# A helical minibinder against a RanBD1 domain

The binder covered a mixed surface of strands, short helices and loops on a RanBD1 domain-containing protein from Pucciniomycotina. Nonpolar side chains there lay among acidic and basic ones. No binder described here was made or assayed, so every structure and every effect on binding is a computed prediction.

Target sequence: MGVVDLFGGAITTTYPSNLTDASDVRQVPDTQEVYLSNDSDLSLILEVLQLVEEEGSGESLEAGIRYHFASLAHDNEALSYSIDSTSQPTTTSPHPLLQGPITLLGTQSISKFNKTASQADQVTVFLALWRIPEKKTDLVLTVNWPNVVFDEEGKASDQSEGVGRAKKAFEEAVKDLKVVDWGLFAV

Starting binder sequence: RRRDRDRDRRLSREELERFFRELFGDDDDDDEELVEEFVEVYEDLYDVFGDVGELIVMRVFRGYRRERR

Predicted complex (target, then binder):
Amino acid sequence: MGVVDLFGGAITTTYPSNLTDASDVRQVPDTQEVYLSNDSDLSLILEVLQLVEEEGSGESLEAGIRYHFASLAHDNEALSYSIDSTSQPTTTSPHPLLQGPITLLGTQSISKFNKTASQADQVTVFLALWRIPEKKTDLVLTVNWPNVVFDEEGKASDQSEGVGRAKKAFEEAVKDLKVVDWGLFAV
Amino acid sequence: RRRDRDRDRRLSREELERFFRELFGDDDDDDEELVEEFVEVYEDLYDVFGDVGELIVMRVFRGYRRERR
């Protein structure tokens, strides 16, 4: 575990060691920070998004995080998704502009390219939402763990034993997240 | 993780082009440049990260769609 600089150091947090920044391989959108583990199937993605208000999603953190989870499932072309739980920590944000976090634990069934529903990977998703209403911004972290993966013959591999490490990585990243440069959120 | 590029399940460039053309629909003429770009994104991420790279390609693609619009 170590401190990571995100968005040029405008946001910092704590990530696991032995990650590759996907932007070192191929440029990603300017709104994304994408990190992949070198020794497991773990990925961590932080996104700077417009604050959502559609379908009542602006009315509460709970409505917002549920909307974001469904939106991410759509982005992933998930065949199905489910929400296991949401949680708001009793600890308030250290900065008055930053609302949250609220967290969500869910699962997405993601078919890899040209695969059927019976071959869809089962991905555990830990999701956190912070809202910055003054900047019209939703800050979204996902920690993604494929707990069941399917090969080209349709044979399943169960790697649910790694969910606990993914959860710990998520909890540390959520706990330590800091906005260092608020100029990142130019409106 | 470059070993994953040798597996039979890797899609051909033509299959990837077809897949991304279907995702973009028929919005405008620039779709061919965007198809080529995302085929390259897929290939680069798959070569380094294998199946995990494939799982995040759609997040990257949708992020670019939001920026473009």

The 69-residue binder had a charged N-terminal loop and three helices. Each trial mutated the reference, meaning the best design up to that point. Below, residues belong to the binder unless assigned to the target.

## Helix 2 and the surroundings of target Phe113

In trial 1, the binder with p.Glu40Val/p.Phe49Met was a far weaker predicted hit than the reference. Both positions lay in helix 2, where Glu40 had formed a salt bridge with target Arg26 and Phe49 had rested on target Thr20, Val25 and Leu36. Valine cannot pair with a charge, and methionine replaces a rigid ring with a flexible chain. Either might have mattered, but the variant could not be placed reliably on the target.

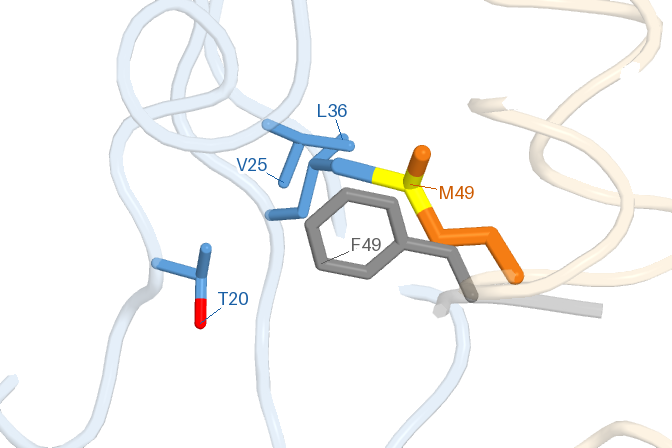
The p.Phe49Met site by target Thr20, Val25 and Leu36, with the old side chain gray, the new one orange and target residues blue, as in all close-ups. Only one of the repeated predictions is pictured each time, with dashes for its possible hydrogen bonds; the text follows the consensus of the predictions, so the two can differ.

Trial 2 made p.Phe19Leu/p.Glu54Met, and the computed call was no difference. Leu19 in helix 1 still touched target Phe113. In helix 3, Met54 kept the packing against target Lys112 and Phe113 but lacked the glutamate's hydrogen bond to the Phe113 backbone. Phe20 and Tyr42 also lost touch with that ring, and Glu40 lost its salt bridge, so these contacts appeared dispensable here.

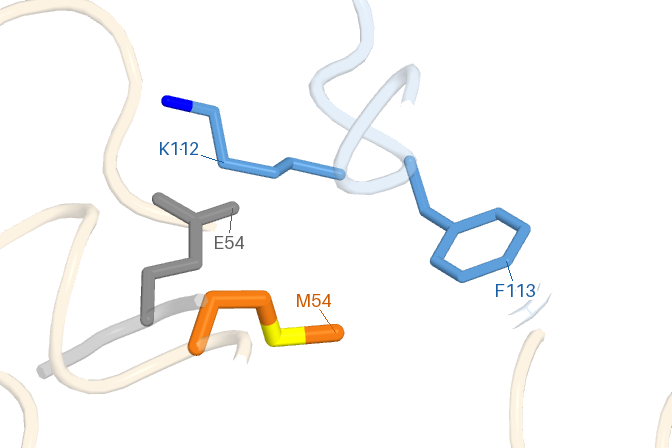
The p.Glu54Met mutation beside target Lys112 and Phe113.

Trial 3's p.Phe38Tyr/p.Glu54Leu/p.Tyr64Leu/p.Glu67Arg variant was predicted to perform worse than the reference. Phe38 in helix 2 had made no steady contact. Late in helix 3, Tyr64 and Glu67 had held the target's loop at Val28 and Pro29, hydrogen bonding to the backbone of target Gln27 and Asp30, respectively. Leucine at 54 or 64 offers no side-chain hydrogen bond, but without a trustworthy pose no single cause could be identified.

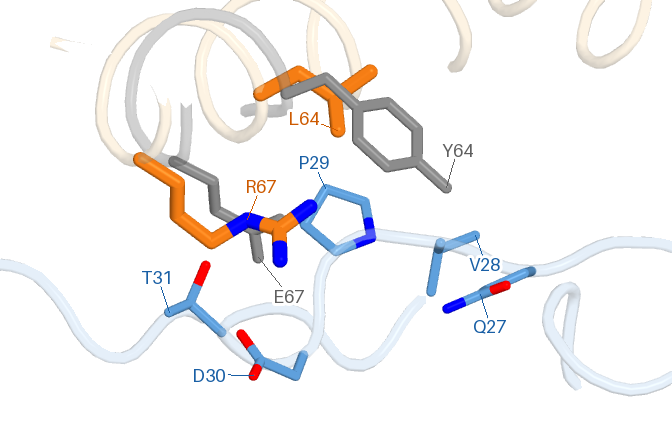
The p.Tyr64Leu/p.Glu67Arg mutations along the target loop from Gln27 to Thr31.

In trial 4, p.Val48Ile/p.Glu54Pro greatly hindered predicted binding. Val48 in helix 2 had leaned on target Val25, and Glu54 on target Lys112 and Phe113. Isoleucine adds bulk, while proline restricts the backbone and removes the glutamate's hydrogen bonding. The binding position became uncertain, and the two effects could not be separated.

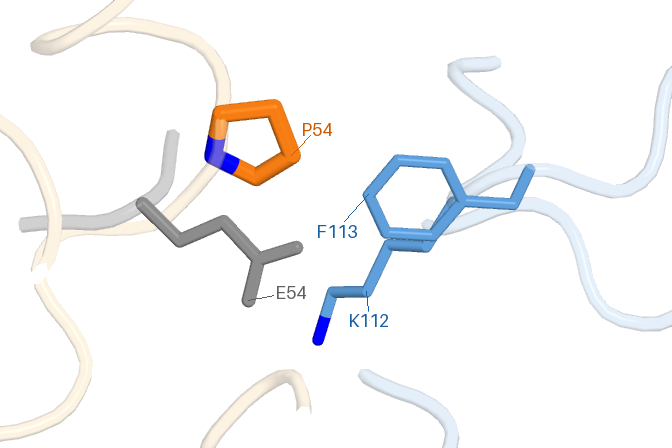
The p.Glu54Pro site with target Lys112 and Phe113.

When trial 5 introduced p.Arg1Glu/p.Leu23Lys/p.Tyr42Pro/p.Arg62Lys, predicted binding was severely weakened. Arg1 in the N-terminal loop had paired with target Asp41, and Arg62 in helix 3 with target Glu77, which Leu23 in helix 1 only grazed. Tyr42 had touched target Phe113. No dependable complex emerged. Proline in the middle of helix 2 was a plausible culprit because it breaks the helical hydrogen bonds, although the charge reversal at position 1 could also have contributed.

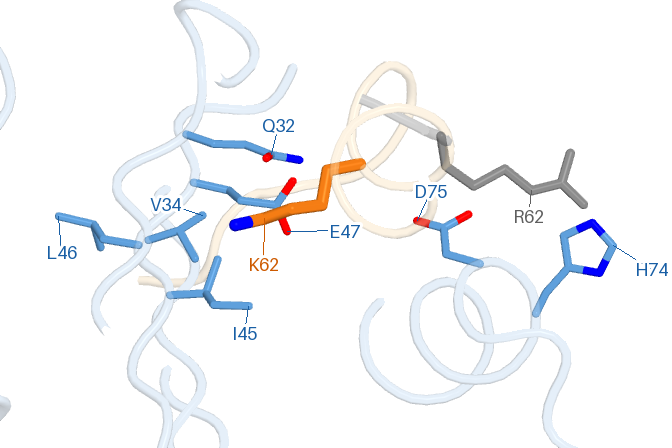
The p.Arg62Lys mutation, with the variant laid onto the earlier pose, shown with target residues including Glu47, His74 and Asp75.

## Helix 3 and the target's acidic patch

In trial 6, the binder with p.Val41Ile/p.Arg66Asp was predicted to be comparable to the reference. Ile41 in helix 2 lay against target Arg26, as valine had. Asp66 gave up the arginine's salt bridges to target Glu47 and Asp75 and found no steady partner. Those bridges apparently added little, perhaps because exposed ion pairs compete with water. The starting design remained the reference.

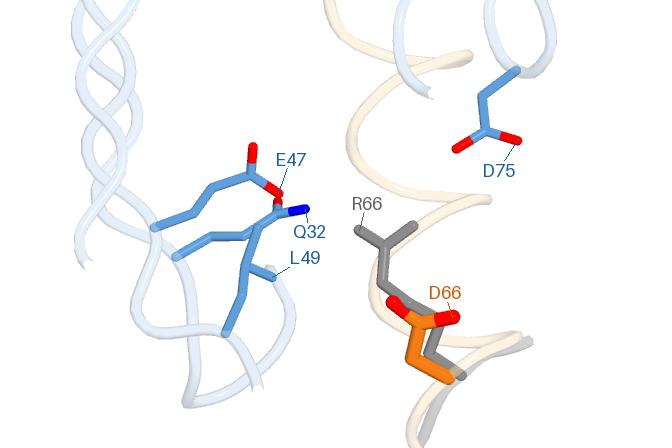
The p.Arg66Asp mutation near target Glu47 and Asp75.

For trial 7, p.Leu16Phe/p.Asp44Ile/p.Arg66Ile/p.Glu67Tyr, the computed call was far worse. Leu16 in helix 1 had touched target Phe113, Asp44 in helix 2 had paired with target Arg26, and Glu67 had bonded to the backbone of target Asp30. The variant had no credible pose. Since trial 6 had tolerated losing Arg66, suspicion fell more on the other changes, or on replacing several charged residues with hydrophobic ones at once.

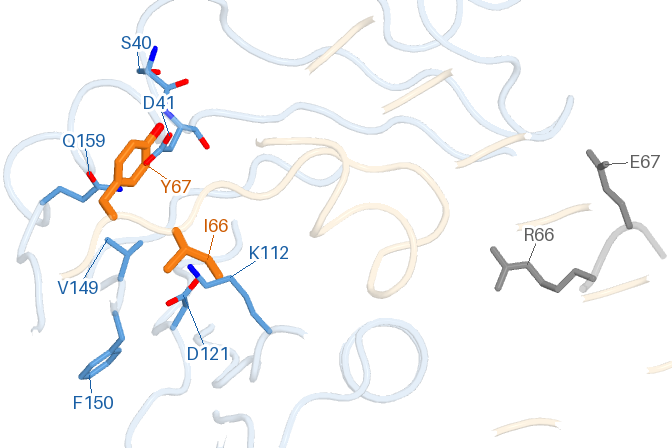
The p.Arg66Ile/p.Glu67Tyr mutations, with the variant laid onto the earlier pose, shown with target residues including Asp41, Lys112 and Phe150.

Trial 8's p.Phe19Tyr/p.Leu23Arg/p.Ile56Val/p.Val60Ile variant was predicted to perform better than the reference. Tyr19 stayed against target Phe113 and added a hydrogen bond to target Glu77. Arg23 formed a salt bridge with the same glutamate, which leucine had merely brushed. In helix 3, Val56 retained contact with target Leu36, while the longer Ile60 settled onto target Val28 and Pro29. Polar partners for an acid and fuller nonpolar packing both made chemical sense, though neither was isolated. All four mutations entered the new reference.

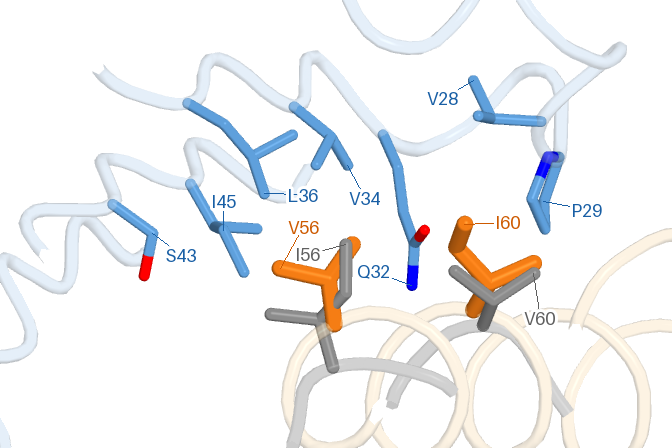
The p.Ile56Val/p.Val60Ile mutations with target residues including Val28, Pro29 and Leu36.

In trial 9, p.Arg23Glu/p.Val41Ile/p.Tyr42Phe/p.Val56Ile hindered predicted binding. Ile41, Phe42 and Ile56 kept their respective contacts with target Arg26, Phe113 and Leu36. Glu23, however, put a negative charge beside target Glu77 where there had been a salt bridge. That repulsion was the likeliest explanation, although Glu54 and Arg62 also lost bridges, to target Lys112 and Glu47 respectively.

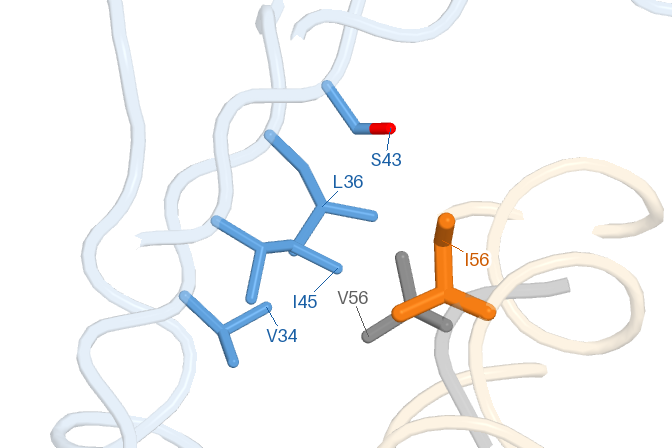
The p.Val56Ile mutation by target Val34, Leu36, Ser43 and Ile45.

## The target loops around Pro29 and Lys112

When trial 10 introduced p.Tyr42Pro/p.Ile60Val, predicted binding was sharply weakened. Tyr42 had contacted target Phe113, and Ile60 had covered target Val28 and Pro29; the variant could not be positioned with confidence. The starting design had accommodated Val60, whereas both variants with Pro42 fared very poorly. Disruption of helix 2 was therefore the more persuasive inference.

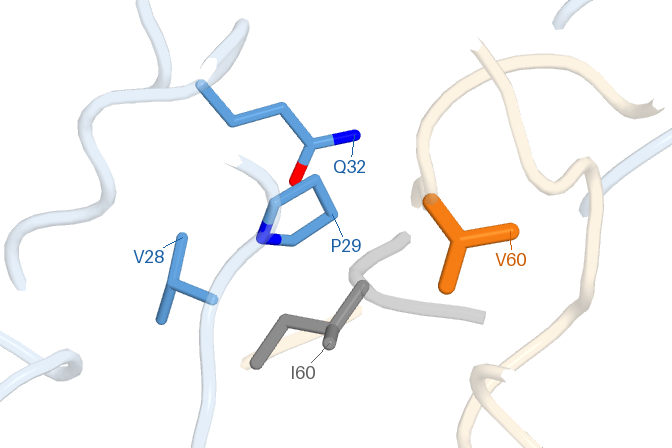
The p.Ile60Val site with target Val28, Pro29 and Gln32.

In trial 11, the binder with p.Asp8Lys/p.Ile60Tyr was a comparable predicted hit to the reference. Asp8 in the N-terminal loop had scarcely reached target Glu152. Lys8 lay against target Lys115, paired with target Asp121 and bonded to the backbone of target Phe150. Tyr60 covered the same residues as isoleucine. The new contacts brought no net gain, possibly because ordering a flexible loop has a cost, and neither mutation was kept.

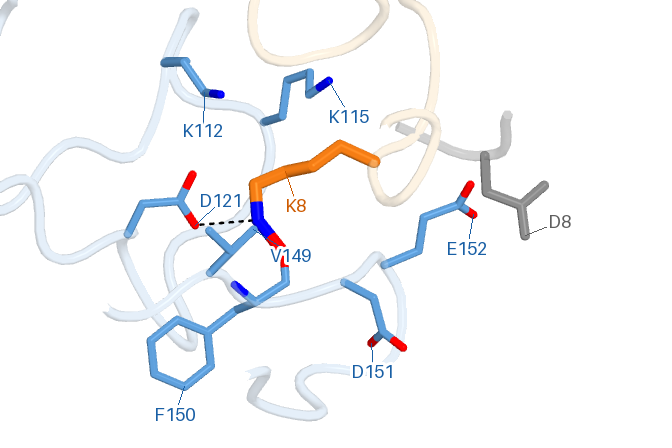
The p.Asp8Lys mutation, with the old binder laid onto the new pose, near target Lys115, Asp121, Phe150 and Glu152.

For trial 12, p.Tyr19Phe/p.Val41Ile/p.Glu54Leu/p.Glu67Arg, the computed call was worse. Phe19 lost the hydrogen bond to target Glu77 and only skimmed target Phe113, while Ile41 stayed on target Arg26. Leu54 packed against target Lys112 but could not keep the salt bridge. Arg67 left target Pro29 and Asp30, although its charge might have seemed suited to the aspartate. The lost polar contacts plausibly shared the blame.

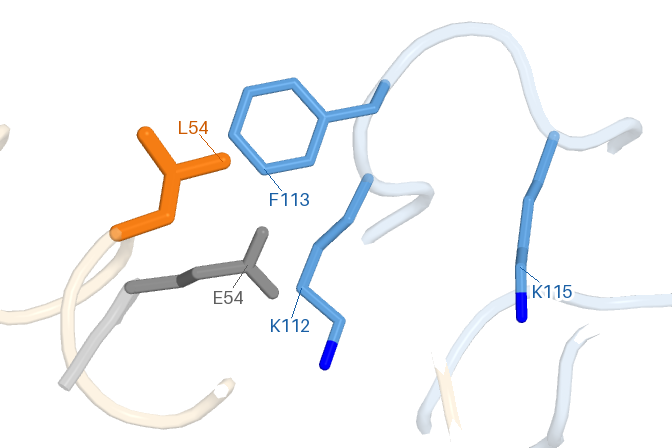
The p.Glu54Leu mutation beside target Lys112, Phe113 and Lys115.

Trial 13's p.Glu40Asp/p.Tyr64Trp variant was predicted to perform better than the reference. In that reference, Tyr64 had only brushed target Pro29, whereas the broader tryptophan ring spread across target Gln27, Val28 and Pro29. The shorter Asp40 lost the salt bridge to target Arg26. Elsewhere, Phe38 reached target Phe113 and Leu11 reached target Asn114, while Tyr19 lost its hydrogen bond. Better coverage of the loop by tryptophan was a reasonable, though untested, explanation. Both mutations were carried forward.

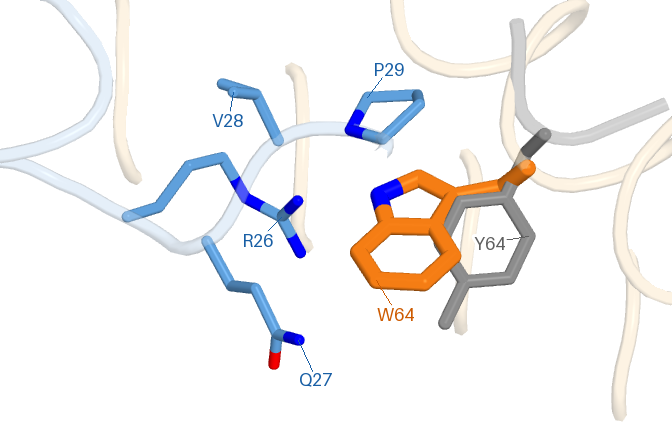
The p.Tyr64Trp mutation along target Arg26, Gln27, Val28 and Pro29.

## The start of helix 3

In trial 14, p.Glu54Met/p.Leu55Phe hindered predicted binding. Phe55 pressed on target Asn76, Ile110 and Asn144, in a region leucine had only lightly touched. Yet Met54 lost the glutamate's hold on target Lys112 and Phe113, and Phe38 and Tyr42 also lost contact with Phe113. Because Met54 had been tolerated in trial 2, the bulky ring at 55 may have pushed the binder away from this loop.

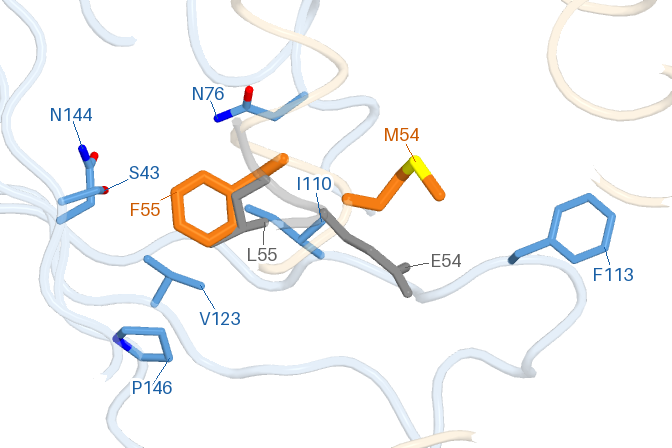
The p.Glu54Met/p.Leu55Phe mutations with target residues including Asn76, Ile110, Phe113 and Asn144.

When trial 15 introduced p.Val41Ile/p.Glu54Pro, predicted binding was improved, and the variant became the reference. Ile41 again rested on target Arg26. Pro54 gave up the backbone hydrogen bond to target Phe113 but nestled along the target from Ile110 through Phe113. Proline often suits a helix's first turn, where its missing amide hydrogen costs little. Ile41 had never accompanied a gain before, which pointed toward proline. However, Pro54 was also in the much poorer trial 4 variant, so any benefit probably depended on keeping Val48 or on the intervening mutations.

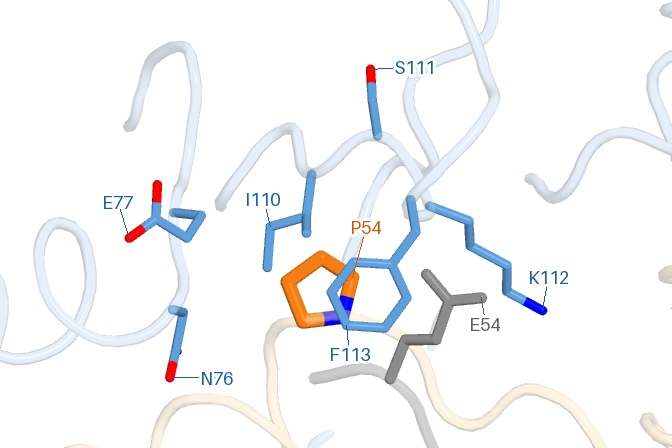
The p.Glu54Pro mutation, with the old binder laid onto the new pose, against target Ile110, Ser111, Lys112 and Phe113.

## What this target wants from a binder

The best design came from trial 15. It had a confidently modelled interface and was predicted to bind far better than the start. It carried p.Phe19Tyr/p.Leu23Arg/p.Glu40Asp/p.Val41Ile/p.Glu54Pro/p.Ile56Val/p.Val60Ile/p.Tyr64Trp.

Final binder sequence: RRRDRDRDRRLSREELERYFRERFGDDDDDDEELVEEFVDIYEDLYDVFGDVGPLVVMRIFRGWRRERR

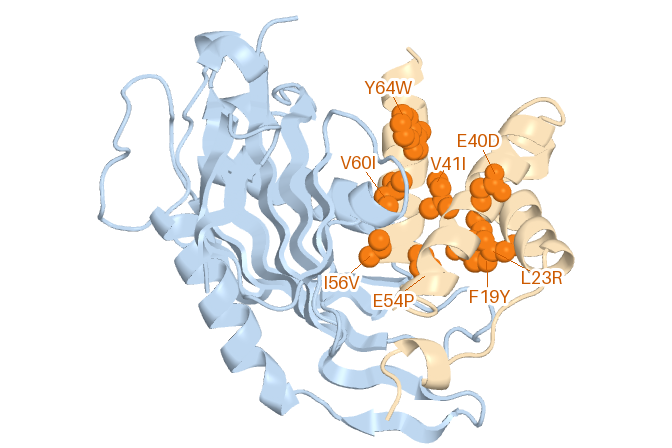
The final complex, with the target pale blue, the binder pale orange and side chains that differ from the start as orange spheres.

The predictions favored nonpolar coverage of three target areas. Tyr19, Phe38, Tyr42, Pro54 and Val57 surrounded target Phe113. Val48, Phe49 and Val56 covered target Val25 and Leu36. Ile60 and a large aromatic at 64 lay on the loop around target Val28.

They also favored complementary charges: arginine at 23 and 62 for target Glu77, and aspartate at 44 for target Arg26. Arg59, never mutated, reached target Glu47 and Thr142, and Glu67 bonded to the target's loop backbone. The salt bridges at 40 and 66 seemed expendable.

The predictions argued against proline within helix 2, an acid facing target Glu77, extra bulk at 55 and, less clearly, arginine at 67. Because every trial combined mutations, each of these preferences remained an inference.